Editing a minibinder against a GST C-terminal domain-containing protein

The target is a GST C-terminal domain-containing protein from Paraneoptera.

Target sequence: MFSHVIAPYLVTVYGKHMQSLYPSEPREKAIVDQRLYFDVGTLYARIRAIAFPVLFLGETTVSEDKKKSLEEALDWVDLFLKDGSWVAGSNLTIADTAFYASITGLVATGYDIKKHSPIVSWLERCKKEMKGVEENEEGAKLFGNAVSSKLKPGEL

Starting binder: MDELYEKLMEKLKKGRRSNSIDSAFDAVEEVVKILEKEDSNSIDDIILKILLIYRRLEINSLIER

Predicted starting complex, target first:
Amino acid sequence: MFSHVIAPYLVTVYGKHMQSLYPSEPREKAIVDQRLYFDVGTLYARIRAIAFPVLFLGETTVSEDKKKSLEEALDWVDLFLKDGSWVAGSNLTIADTAFYASITGLVATGYDIKKHSPIVSWLERCKKEMKGVEENEEGAKLFGNAVSSKLKPGEL
Amino acid sequence: MDELYEKLMEKLKKGRRSNSIDSAFDAVEEVVKILEKEDSNSIDDIILKILLIYRRLEINSLIER
Repeated sequence: MFSHVIAPYLVTVYGKHMQSLYPSEPREKAIVDQRLYFDVGTLYARIRAIAFPVLFLGETTVSEDKKKSLEEALDWVDLFLKDGSWVAGSNLTIADTAFYASITGLVATGYDIKKHSPIVSWLERCKKEMKGVEENEEGAKLFGNAVSSKLKPGEL
Repeated sequence: MDELYEKLMEKLKKGRRSNSIDSAFDAVEEVVKILEKEDSNSIDDIILKILLIYRRLEINSLIER
């Protein structure tokens, strides 16, 4: 997984006018770093734990334990967003682009996130503020359709 | 422009598939340079776009052949 080192690098080298994407203030930077680790180790990891057996191992259903584990991760994302901010604080950061890619892939599988109101609002903010959203949404549909086509209808 | 975009995506995929961090950095920097020259957008907008689409590509490696 290279994106979680490439994104800090790109902002450091090229983001002179966008330093809030990866702040240099030590505590703010540590929070962004923690969110990047959360995506790799928890959020995306739990999405992948659902997707991989479906894509490669012939599974057509998802266990309740995996659904509960994913819901727990989404509840934590709700908490990160509780004041209507971005996932790592008051500004858009590279953590938001990582979470957006992970969550839009999940939504494209048919997973219903409507009860996660903070995430729903945050997705709309991301669409307005980010670049490459159209390209991401096309890729997310490919990912989601590949997964959903192998699941029993309504499983997610 | 769709053809340019697809060419750039293939460069990023090849850099990532090498499983070499140096090759991944080289591919990303090449894409940044091409977009700076071919795209009228600011470097800030280019970086924002790459941040998202690189992660999308990485996730979508699960569905690549």

Every structure and outcome here reflects a prediction model's view of the interface, not a laboratory measurement.

The first candidate carries F25R and L48I, and predicted affinity rises. Binder R25 keeps the phenylalanine's contacts with target I6 and Y9, while binder I48 stays against target M18 and L21 and trades K131 for M130. Isoleucine may suit that hydrophobic patch, though either edit could be responsible. This becomes the parent sequence.

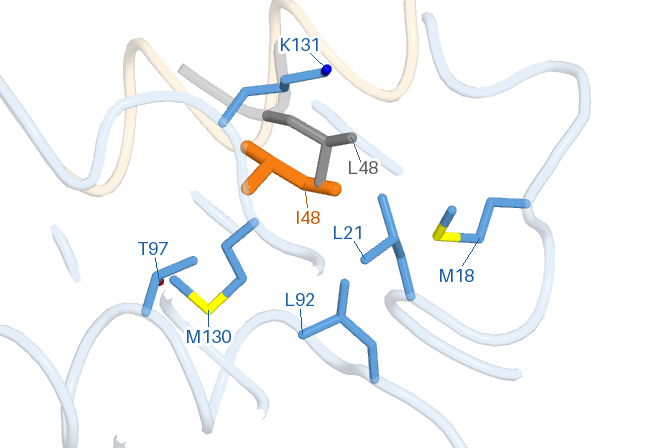
L48I near target M18, L21 and M130, with the old side chain gray, the new one orange and target residues blue. The close-ups each come from a single predicted structure, whose polar contacts are dashed; the text goes by what most predictions agree on, which may be fewer bonds.

With S20T, L51I and R55K, predicted affinity is much lower. Binder T20 still only grazes target F2, I51 adds target T97, and K55 retains the salt bridge to target D39. Those contacts hardly explain the drop, although binder E29 also loses its hydrogen bond to target Y14.

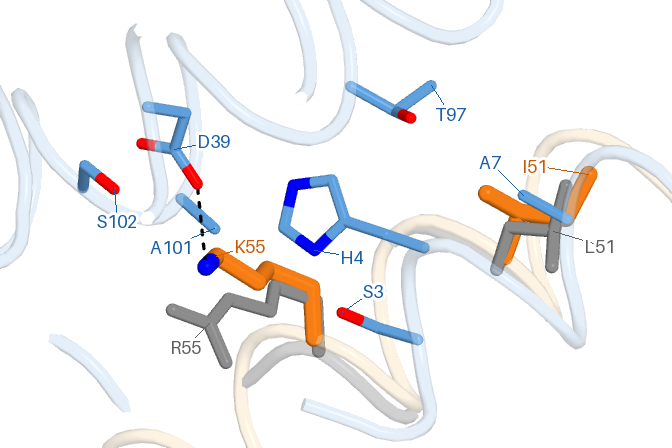
R55K and L51I near target A7, D39 and T97.

I48Y with Y54M is strongly disfavored by the calculation. Binder Y48 gains target L92 and K131 but leaves M18, and binder D44 loses its hydrogen bond to that methionine's backbone. Binder M54 reaches beyond target S3 to I6 and A7. The ring at 48 may be too bulky.

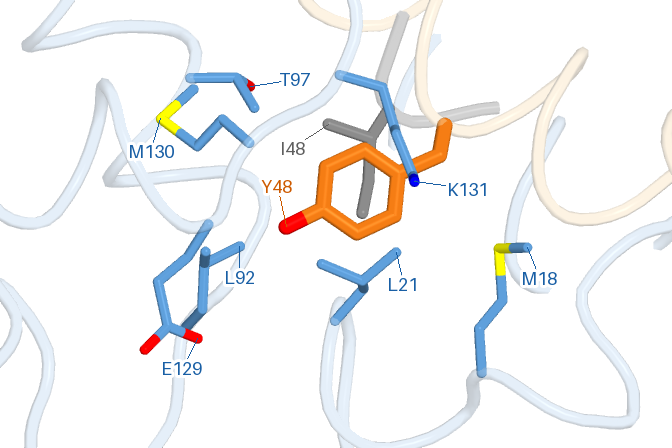
I48Y beside target M18, L21, L92 and M130.

The candidate with S18A, E29D and I47L is expected to be a weaker binder. Binder position 18 remains off the interface, D29 keeps the hydrogen bonds to target Y9 and Y14, and L47 still meets target L10 and Y14. The contacts offer no clear cause.

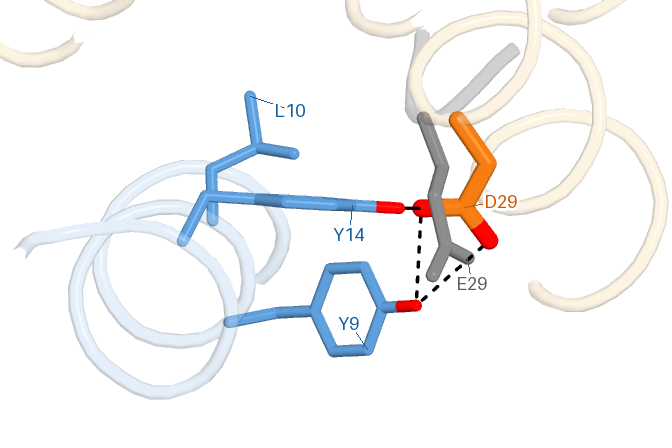
E29D beside target Y9, L10 and Y14.

Next come R25S and R56E, and predicted affinity falls sharply. Binder R56 hydrogen-bonds to target T104, N136 and the A101 backbone. Glutamate, shorter and unable to donate hydrogen bonds when charged, loses them all, a likely cost. Binder S25 also gives up target I6.

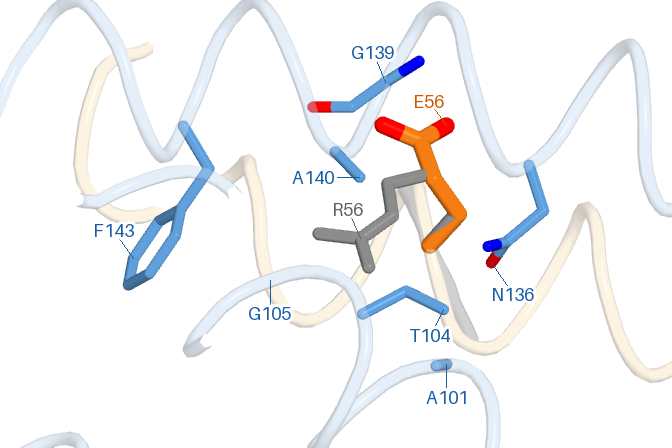
R56E near target A101, T104 and N136.

Combining E29R, I43M and R55Q gives much lower predicted affinity. Binder R29 lacks the glutamate's hydrogen bonds to target Y9 and Y14, M43 leaves target K16, and Q55 loses target S3, H4 and the D39 salt bridge. Removing polar interactions from two binder helices plausibly adds up.

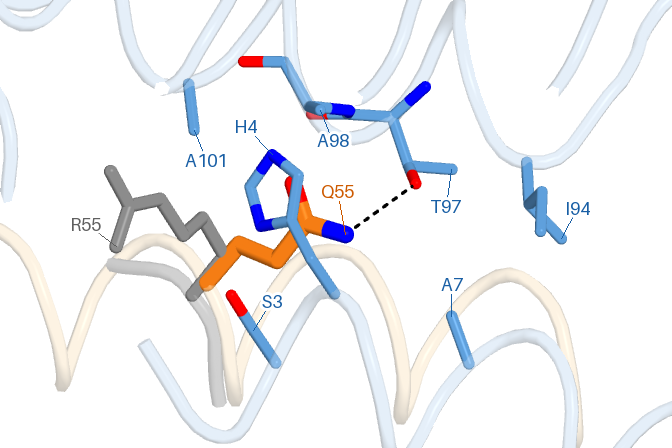
R55Q near target S3, H4, A98 and A101.

For E29R, E36R and L51Y, predicted affinity falls. Here binder R29 keeps a hydrogen bond to target Y9 but loses Y14, and position 36 stays peripheral. Binder Y51 exchanges target L10 for S3, I94 and T97, perhaps a poorer fit for a large, polar-tipped ring.

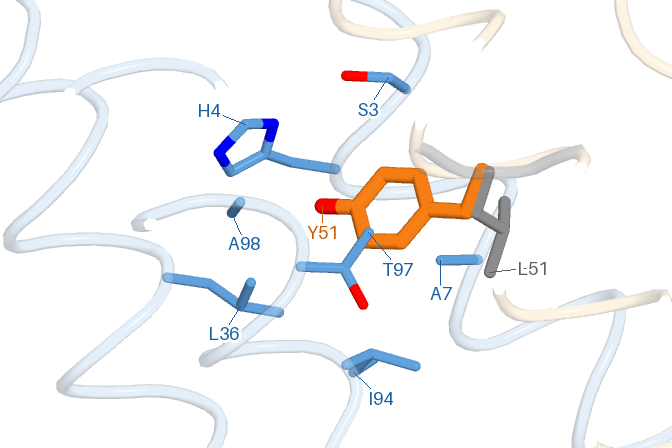
L51Y among target S3, A7, I94 and T97.

E29K, K33H and I43Y together are heavily disfavored by the calculation. In the parent sequence, E29 hydrogen-bonds to target Y9 and Y14, and K33 to target Y14. Neither replacement keeps those bonds, and binder Y43 loses target K16. This edge of the interface appears to loosen.

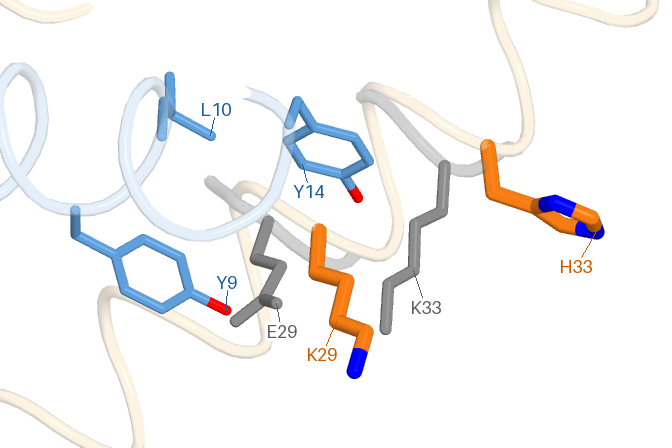
E29K and K33H beside target Y9, L10 and Y14.

The candidate with I21L, D44E and Y54F is expected to be a stronger binder. Binder L21 adds target I6 to its contacts with F2 and V5. Binder E44 gives up hydrogen bonds to the target backbone at K16, H17 and M18, and lies against target M18 and L21. Binder F54 still meets target S3. Better nonpolar packing may outweigh the lost bonds, but no edit is tested alone. All three join the parent sequence.

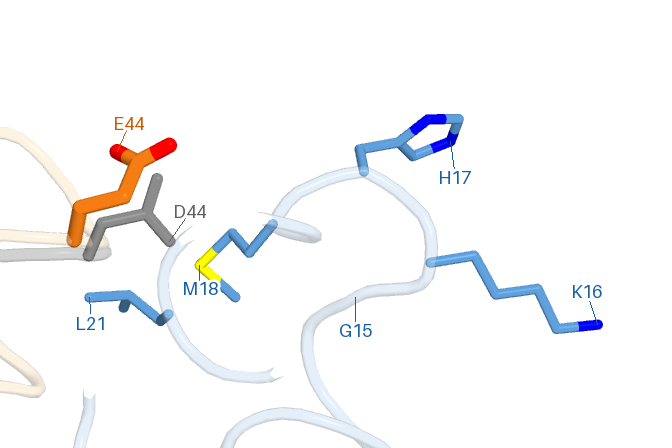
D44E near target K16, H17, M18 and L21.

After V28A, K49H and R56K, predicted affinity is far lower. Binder A28 scarcely reaches target I6, and H49 replaces the salt bridge to target E135 with a hydrogen bond. Binder K56 still bonds to the target A101 backbone, but not to T104 or N136, suggesting that positive charge alone cannot replace arginine's branched hydrogen-bonding group.

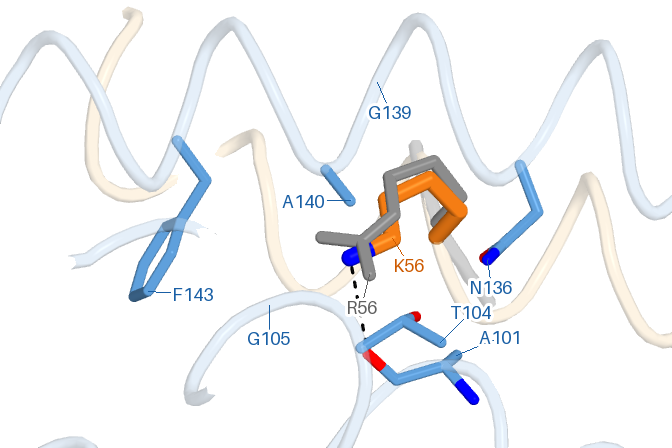
R56K near target A101, T104 and N136.

S20I plus R65W makes predicted affinity fall steeply. Binder I20 now rests on target F2, but neighboring binder L21 loses target V5 and I6, and W65 finds no lasting partner. The new loop contact may come at the expense of existing helix packing.

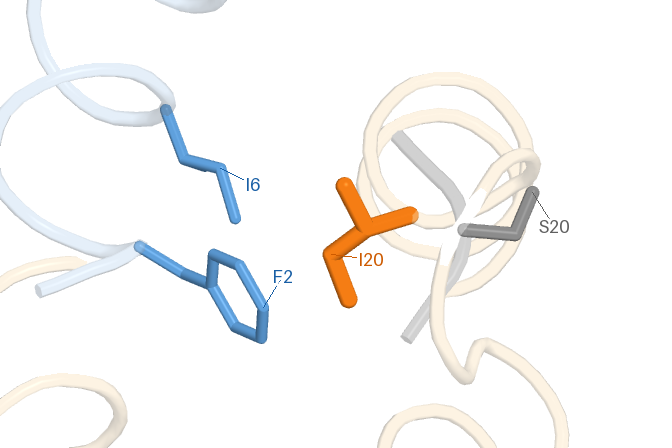
S20I near target F2 and I6, with the old binder laid onto the new pose.

Pairing K49P with L62I is expected to give a much weaker binder. Binder P49 loses the salt bridge to target E135 and sits within a helix, where proline disrupts backbone hydrogen bonding. Binder I62 keeps target R48 and adds L55 and F143, so the proline is the likelier cause.

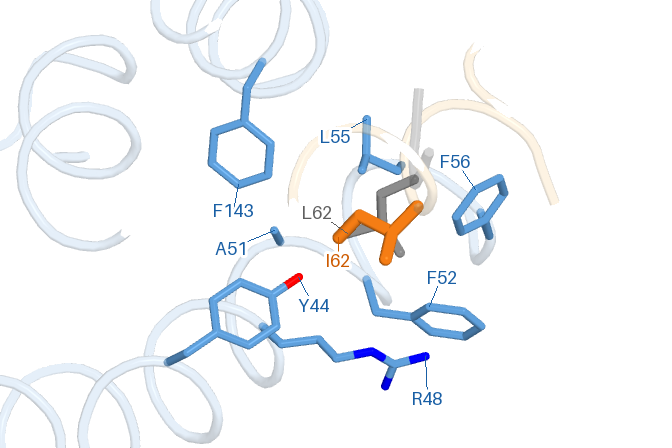
L62I near target R48, L55 and F143.

With S20E, K33Y and L51I, predicted affinity is much lower. Binder E20 only brushes target F2, Y33 makes no stable contact, and I51 adds target T97. These small shifts leave the result unexplained, although both candidates containing L51I fare poorly.

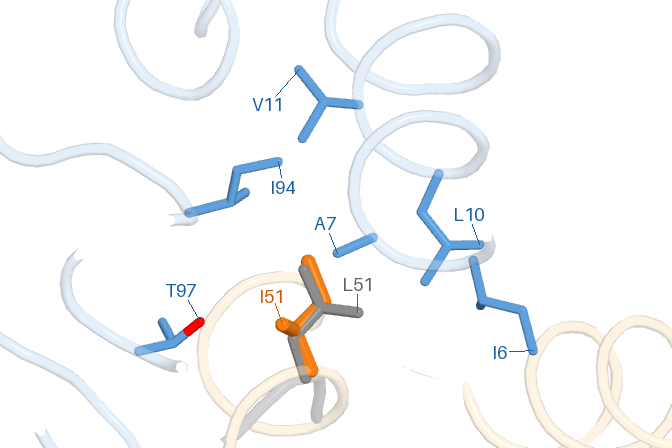
L51I among target A7, L10 and T97.

V28L, D45G and R55G are strongly disfavored by the calculation. Binder L28 gains target L10, but G45 nearly loses target K131, and G55 gives up close contact with target S3, H4 and A101. Two flexible glycines may also destabilize the main binding helix.

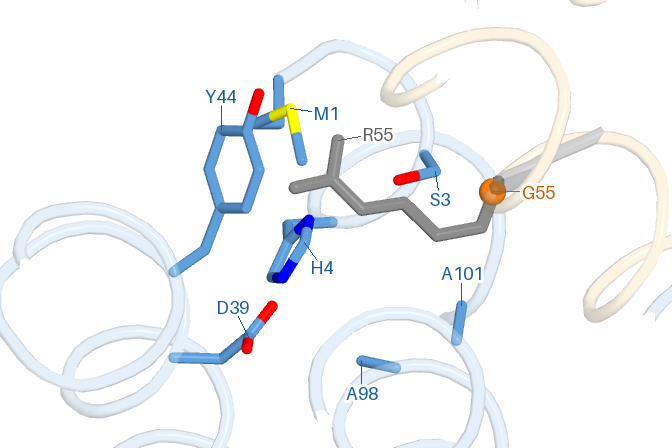
R55G near target S3, H4, D39 and A101.

For S20W, R25A and L62F, predicted affinity falls a long way. Binder W20 settles against target F2, and F62 adds target F52, L55, F56 and F143. Binder A25, however, loses target I6 and Y9. Extra aromatic contact at the edges apparently cannot offset losses elsewhere.

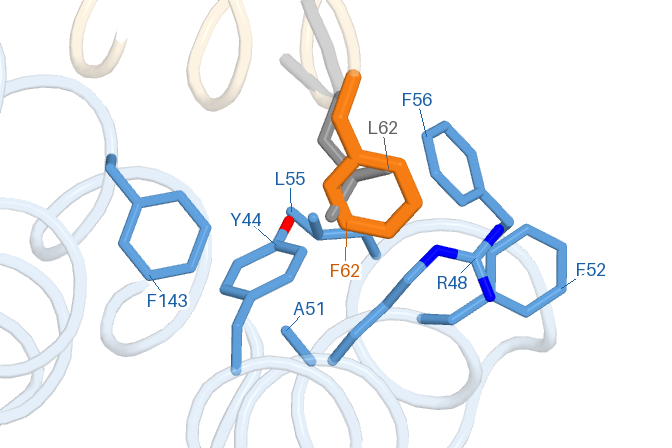
L62F beside target F52, L55, F56 and F143.

L62I with R65Q leaves predicted affinity about unchanged, so the parent sequence stays. Binder I62 adds target F52, L55, F56 and F143, and Q65 reaches target F56, without a clear benefit. This also supports proline as the main problem in the K49P candidate.

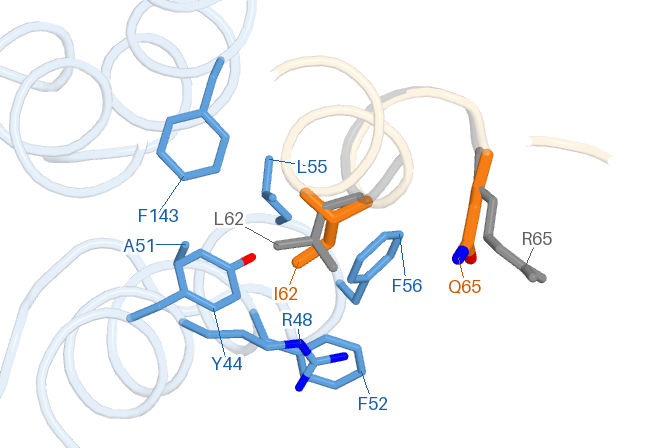
L62I and R65Q near target F52, L55, F56 and F143.

The best design is the ninth candidate, which carries I21L, F25R, D44E, L48I and Y54F. Its predicted affinity is much higher than the starting binder's, and its interface is modelled with confidence.

Final binder: MDELYEKLMEKLKKGRRSNSLDSARDAVEEVVKILEKEDSNSIEDIIIKILLIFRRLEINSLIER

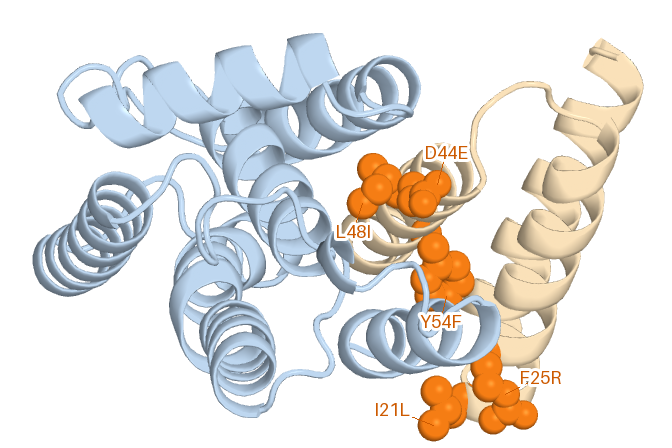
The final complex, with the target pale blue, the binder pale orange and side chains that differ from the start as orange spheres.

The predictions favor an intact third binder helix that combines hydrophobic packing with long polar side chains. Binder I48 fits against target L21, L92 and M130, L51 against target A7 and L10, and E44 along target M18 and L21. Keep binder K49 for its salt bridge to target E135, R55 for its reach to target S3, H4 and A101, and R56 for its hydrogen bonds to target A101, T104 and N136. Binder L52, E58, I59 and I63 also make extensive contacts, but no candidate tests them.

On the second helix, the predictions favor binder L21 against target F2, V5 and I6, a long side chain at 25 across target I6 and Y9, and glutamate at 29 bonding to target Y9. They disfavor candidates with proline or glycine in the third helix, a small residue at binder position 25, a positive charge at 29, tyrosine at 48, or the tested replacements at 20, 51, 55 and 56. More contact at binder position 62 brings no evident gain. Because every candidate combines edits, these preferences for individual positions remain inferences.